# Nanobody design against ribosomal protein bS18

bS18 is a small, basic protein of the bacterial small ribosomal subunit.

Target sequence: MAGGRRGGRAKRRKVCYFTSNGITHIDYKDVDLLKKFVSERGKILPRRVTGTNAKYQRKLTAAIKRARQMALLPYVSGE

Starting nanobody (VHH, 126 residues): QVQLVESGGGLVQPGGSLRLSCAASGSIASSDFMGWYRQAPGKQRELVAHITSSGNTNYADSVKGRFTISRDNAKNTVYLQMNSLKPEDTAVYYCNEQRLKLNYDYGRTLEVYESWGQGTQVTVSS

The site on the target ran from the basic stretch around A10, past helical Y17 and N21, to acidic D30 and a patch formed by K36, F37, V49 and T50. The nanobody's CDR2 lay against D30, CDR1 met Y17, N21 and K36, and CDR3 reached from A10 to T50. Both chains are numbered sequentially, without an antibody numbering scheme.

All structures and binding outcomes here were computed, and none was measured in an assay. Each variant carried two mutations and was compared with the incumbent, the best design up to that point. Mutations always refer to the binder.

## CDR2 and the central contacts

Variant 1 combined S54H in CDR2 with T109M in CDR3. S54 had hydrogen-bonded to target D30, while T109 grazed target K14 and V49. The variant scored below the incumbent, still the starting design. The binder shifted, with H54 lying against K29 and D30 and bonding to the K29 backbone, and M109 only brushing V49. A small hydroxyl may suit the D30 carboxylate better than a bulky ring.

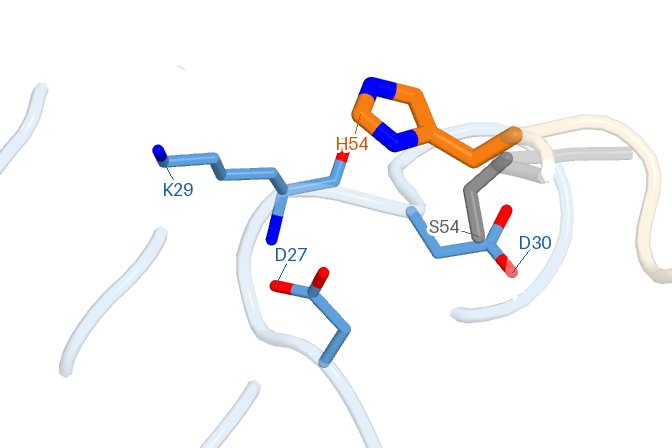
S54H near target D27, K29 and D30, with the old binder laid onto the new pose; close-ups show old side chains in gray, new ones in orange and target residues in blue. These views use one predicted model apiece and draw its polar contacts as dashes; the text counts only contacts that most of the models share.

Variant 2 carried N56R and L110Y. In CDR2, N56 had hydrogen-bonded to target D30. In CDR3, L110 had rested against target F37 and T50 and paired its backbone with V49. This was a far poorer predicted binder, and it could not be placed reliably on the target. Tyrosine may have been too large for the leucine's niche, though the arginine could also have contributed.

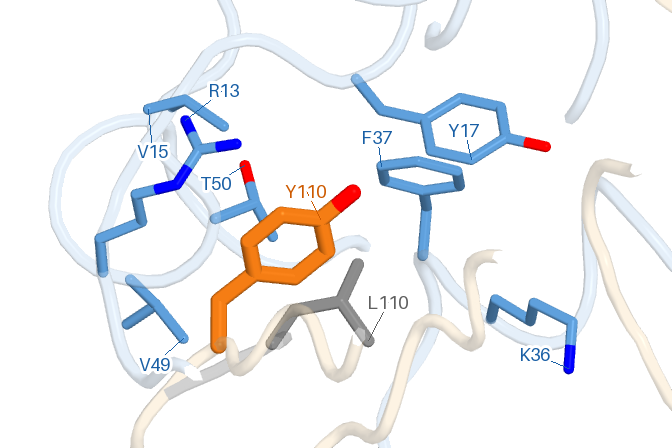
L110Y among target V15, Y17, K36, F37, V49 and T50.

Variant 3 paired S54H with Q98Y, replacing the serine bonded to target D30 and a CDR3 glutamine bonded to target N21. It scored far below the incumbent and had no dependable binding mode. Since S54H had cost less in variant 1, suspicion fell on Q98Y, whose ring could not have reproduced the amide's hydrogen-bonding geometry.

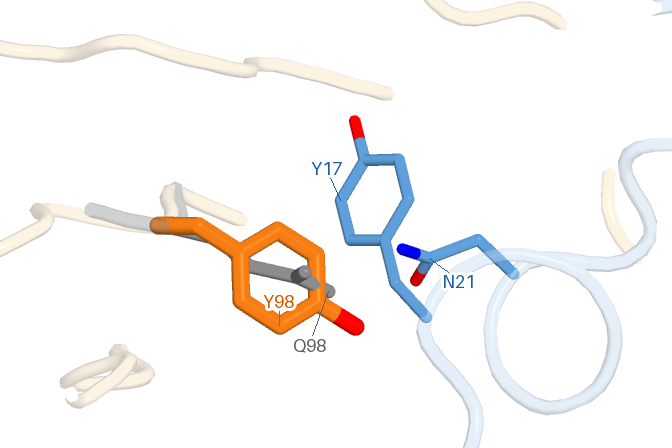
Q98Y beside target Y17 and N21, with the variant laid onto the earlier design's pose.

Variant 4 introduced D32W in CDR1 and L100I in CDR3. D32 had formed a salt bridge with target K36. L100 had nestled among target Y17, K36 and F37, with a backbone hydrogen bond to K36. The pair was predicted to weaken binding greatly, and the complex was too uncertain to read. Losing the charge pair or branching the side chain closer to the backbone could each have disturbed the contacts around K36.

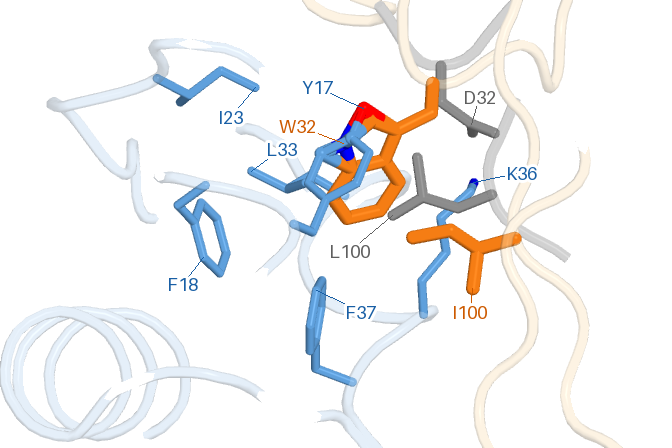
L100I and D32W around target Y17, I23, L33, K36 and F37.

## CDR3 and the flanks of the site

Variant 5 made two CDR3 mutations, Y104Q and T109E. Y104 had only skimmed target E40, as T109 had K14 and V49. The variant scored about level with the incumbent. Q104 stayed marginal, E109 settled against K14, and binder E111 and Y113 picked up contacts with target K11 and R9. These additions brought no clear gain, and the starting design was retained.

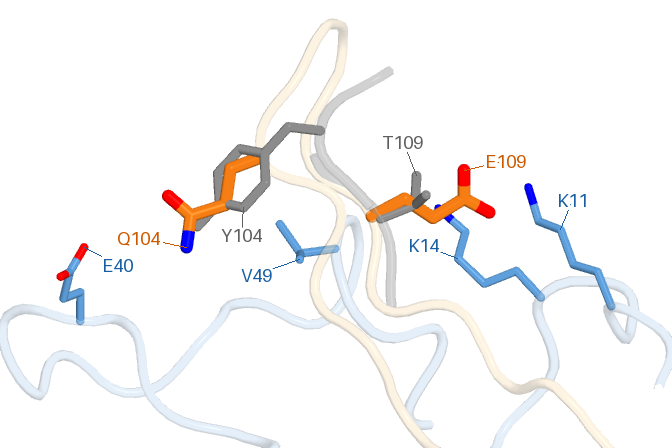
T109E and Y104Q with target K11, K14, E40 and V49.

In variant 6, H50Q replaced a CDR2 histidine that lay against target I23, and L110E replaced the leucine at target F37 and T50. It was a much poorer predicted binder, with no trustworthy placement. A carboxylate beside the F37 ring would probably be costly to strip of water, although the effect of H50Q could not be separated out.

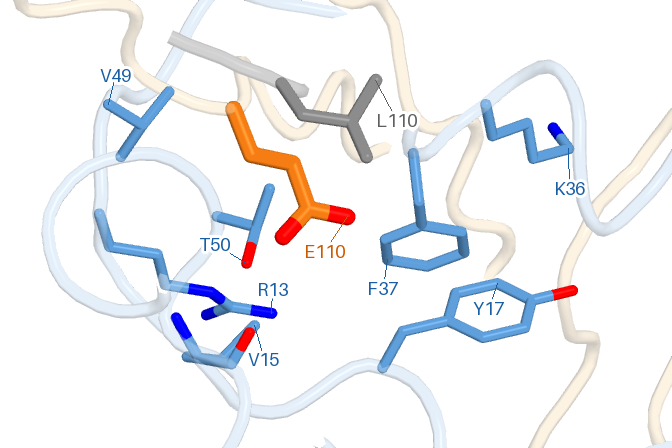
L110E among target V15, Y17, K36, F37, V49 and T50.

Variant 7 combined R108S and Y113K in CDR3, where R108 had leaned on target V49 and Y113 on target A10. It scored below the incumbent, and its position on the target was unresolved. Both mutations gave up large contact surfaces, and the lysine may also have been unwelcome beside target R9, K11 and R12.

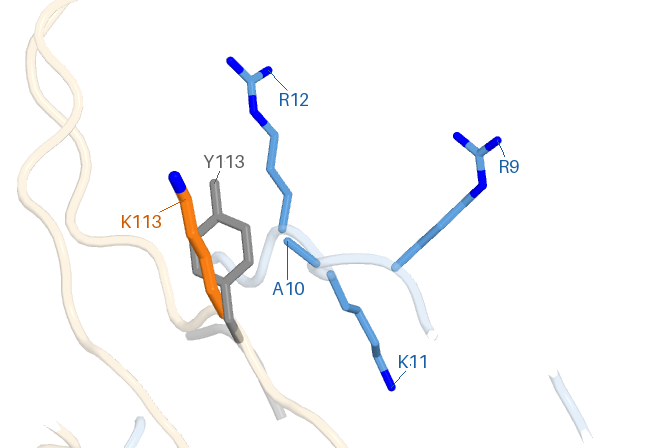
Y113K beside target R9, A10, K11 and R12.

Variant 8 joined H50Q to Y113G, altering the contacts with target I23 and A10. These mutations were predicted to weaken binding sharply and left no reliable pose. Glycine removed the ring and may have loosened the loop. However, both variants containing H50Q had fallen far, so the histidine may have mattered as well.

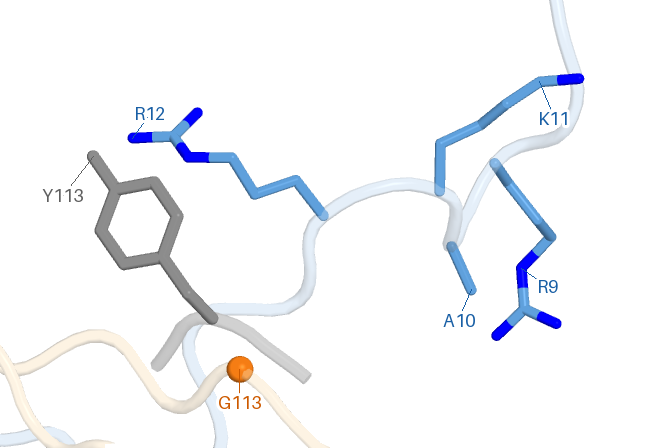
Y113G beside target R9, A10, K11 and R12.

Variant 9 carried N56E and T109M, at the asparagine bonded to target D30 and the threonine near target K14 and V49. Predicted binding was essentially unchanged, so the incumbent stayed. E56 sat against target D27, bringing like charges together, and M109 met K14. Binder Q98 gained a hydrogen bond to target R12, and binder E114 paired its backbone with A10. These gains may have offset the repulsion.

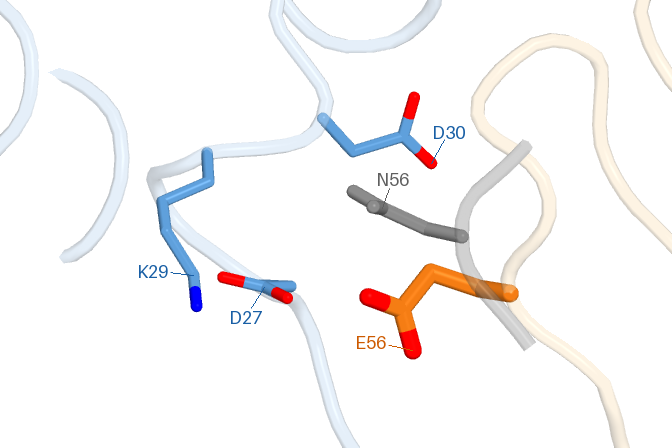
N56E near target D27, K29 and D30.

Variant 10 tested R108G and Y113F, again at the residues touching target V49 and A10. It was a poorer predicted binder than the incumbent. G108 hardly reached V49, and F113 lay against target R9 instead. With the ring preserved at 113, the lost arginine side chain was a plausible cause, though the missing hydroxyl could not be excluded.

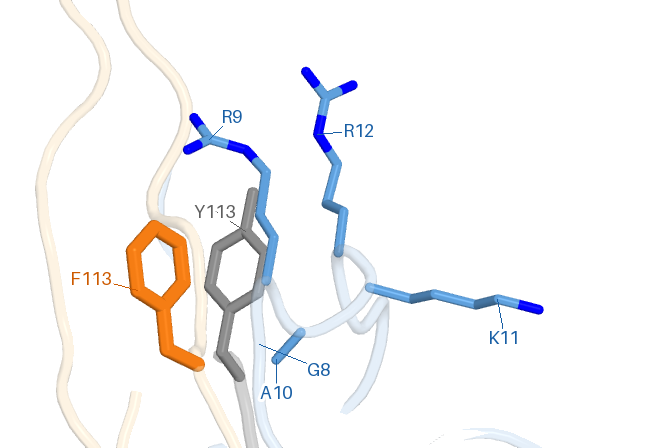
Y113F along target G8, R9, A10, K11 and R12.

## Around target D30, Y17 and F37

Variant 11 combined N56Y with V112I. N56 had bonded to target D30, and V112 in CDR3 had made only glancing contact with target K11 and R12. The variant scored above the starting design and became the incumbent, so both mutations were carried forward. Y56 spread across D27, K29 and D30, while I112 reached target Y17. Broader packing probably helped, but neither mutation was tested alone.

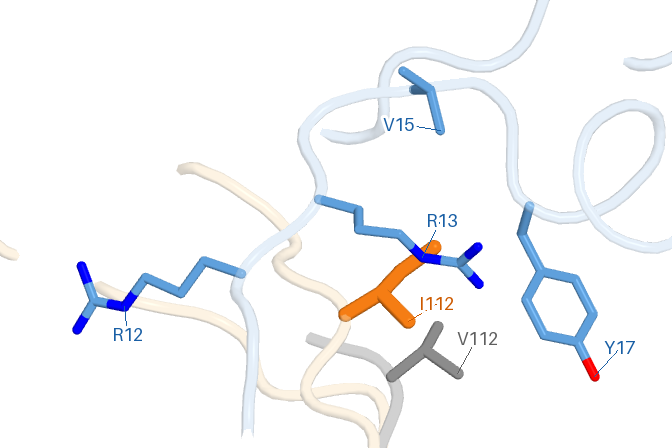
V112I with target R12, R13, V15 and Y17.

Variant 12 introduced Y56F and L102F. Y56 had covered target D27, K29 and D30, and L102 in CDR3 had touched target L45. This was a far poorer predicted binder than the new incumbent. F56 kept the same neighbors, but F102 lost L45 and only grazed V49. The lost leucine pairing was the more visible explanation, although a ring without its hydroxyl might also suit the charged patch less well.

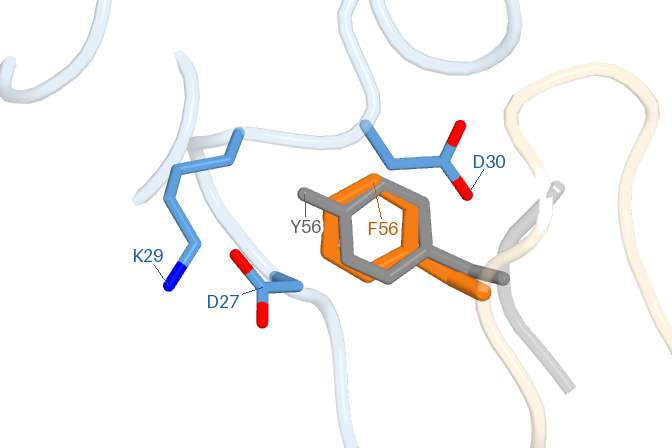
Y56F against target D27, K29 and D30.

Variant 13 paired D32Y with Y113E. D32 had been salt-bridged to target K36, while Y113 in this incumbent only brushed target K11. The mutations were predicted to weaken binding severely, and no credible pose emerged. As in variant 4, an aromatic residue had displaced the acid facing K36, which may have outweighed any benefit of a glutamate near the basic stretch.

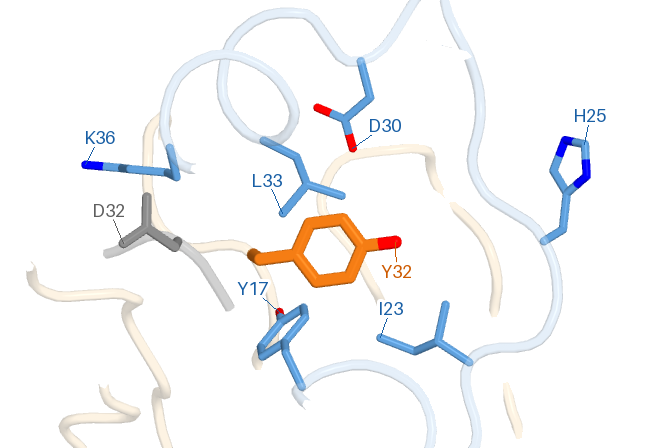
D32Y among target Y17, I23, D30, L33 and K36.

Variant 14 carried F33Y and L110S. F33 in CDR1 had contacted target Y17, N21 and I23, and L110 had contacted F37, V49 and T50. It scored below the incumbent. Y33 kept its partners, and S110 kept T50 and the backbone bond to V49 but lost F37. The binder also shifted, and its H50 came away from target I23. Serine was probably too small to provide leucine's nonpolar contact.

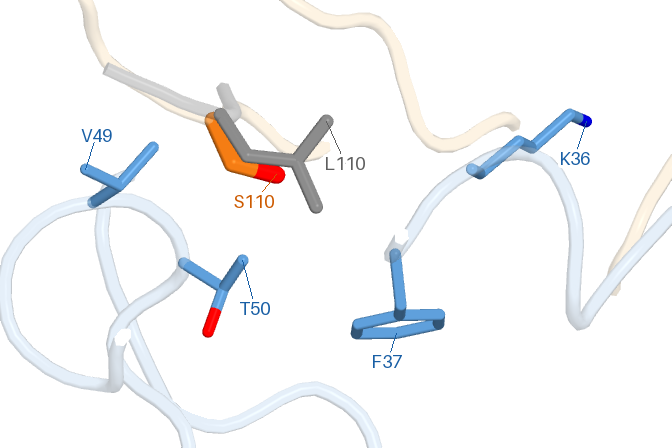
L110S with target K36, F37, V49 and T50.

Variant 15 made D32E and L100G, changing the salt-bridge partner of target K36 and the leucine among target Y17, K36 and F37. It was a much poorer predicted binder and could not be positioned with confidence. The negative charge survived, so the space left by glycine was the likelier cause, though the longer acid may also have fitted badly.

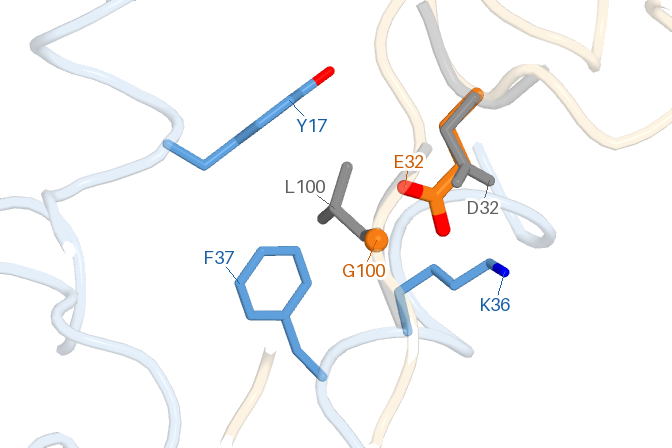
L100G and D32E near target Y17, K36 and F37, with the variant laid onto the earlier design's pose.

## The rim of the interface

Variant 16 combined F33Y and Y56H, replacing the ring at target Y17, N21 and I23 and the ring at target D27, K29 and D30. It scored about the same as the incumbent, which was kept. Y33 preserved its contacts, whereas H56 only skimmed target H25 and D30. This suggested that L110S had driven the decline in variant 14, and that broad packing at 56 was not essential.

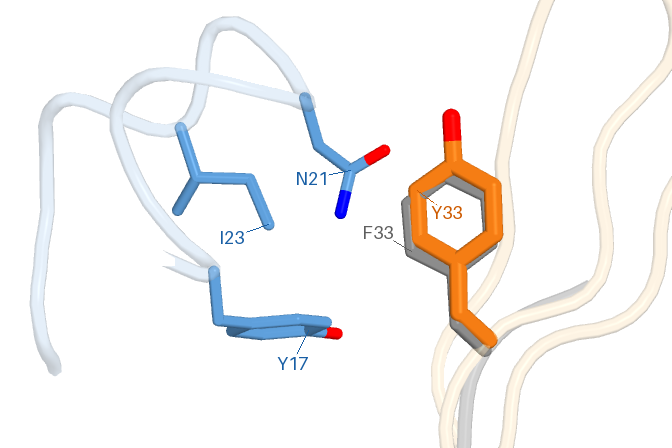
F33Y against target Y17, N21 and I23.

Variant 17 introduced Y104R and T109S. Y104 had been at the edge of target E40, and T109 had lightly touched target K14 and V49. The pair was predicted to strengthen binding, and the variant became the incumbent. R104 formed a salt bridge with E40. S109 hydrogen-bonded to target R13 and lay against K14, and binder L110 gained a backbone bond to K14. Charge pairing and a closer fit of the loop could both have contributed.

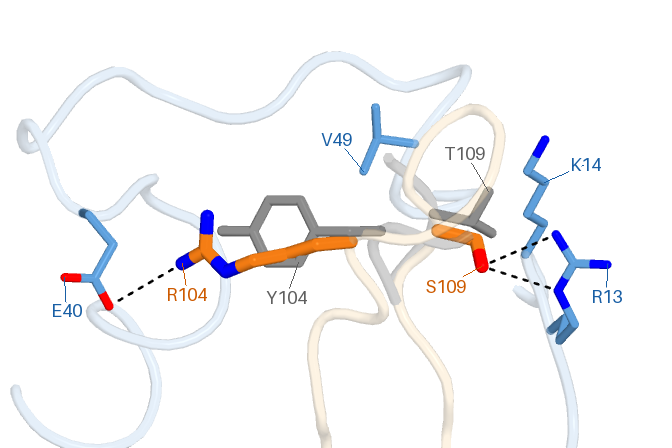
T109S and Y104R with target R13, K14, E40 and V49.

## The resulting design

The best design overall was variant 17, carrying N56Y, Y104R, T109S and V112I. It was a far better predicted binder than the starting nanobody, although confidence in its modelled interface was only moderate.

Final sequence: QVQLVESGGGLVQPGGSLRLSCAASGSIASSDFMGWYRQAPGKQRELVAHITSSGYTNYADSVKGRFTISRDNAKNTVYLQMNSLKPEDTAVYYCNEQRLKLNRDYGRSLEIYESWGQGTQVTVSS

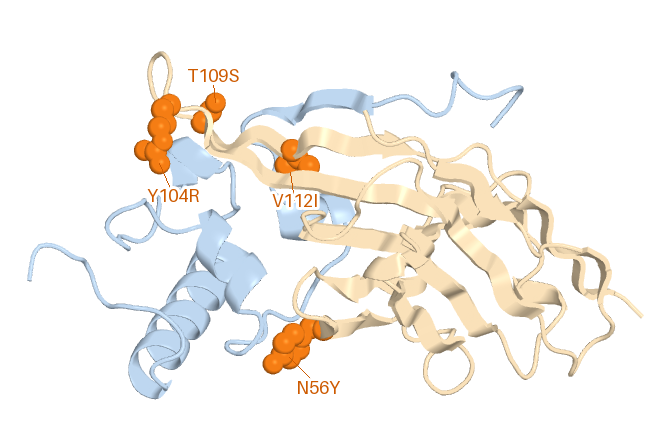
The whole final complex, with the target in pale blue, the binder in pale orange and side chains that differ from the start as orange spheres.

## What bS18 wants from a binder

The predictions favored a nonpolar center, with binder L100 and L110 against target F37, L102 against L45, and I112 and an aromatic residue at 33 against Y17. Around it they favored matched polar partners: binder D32 for target K36, R104 for E40, Y37 and Q98 for N21, and small hydroxyl residues at 52 and 54 for D30. Binder H50 stayed against I23, and position 56 accepted either tyrosine or histidine.

Along the target's basic stretch, the final model favored an extended CDR3 making backbone hydrogen bonds, with serine at 109 and tyrosine at 113. Binder E111 formed salt bridges with target K11 and R13, and E114 with R12.

The predictions disfavored variants that replaced the leucines at 100, 102 or 110, put bulky rings at 32, 54 or 98, or gave up H50, R108 or Y113. Because mutations came in pairs, these position-level preferences remained inferences. The predicted gains both came from variants that kept the center intact and gave a loosely touching CDR3 residue a definite partner.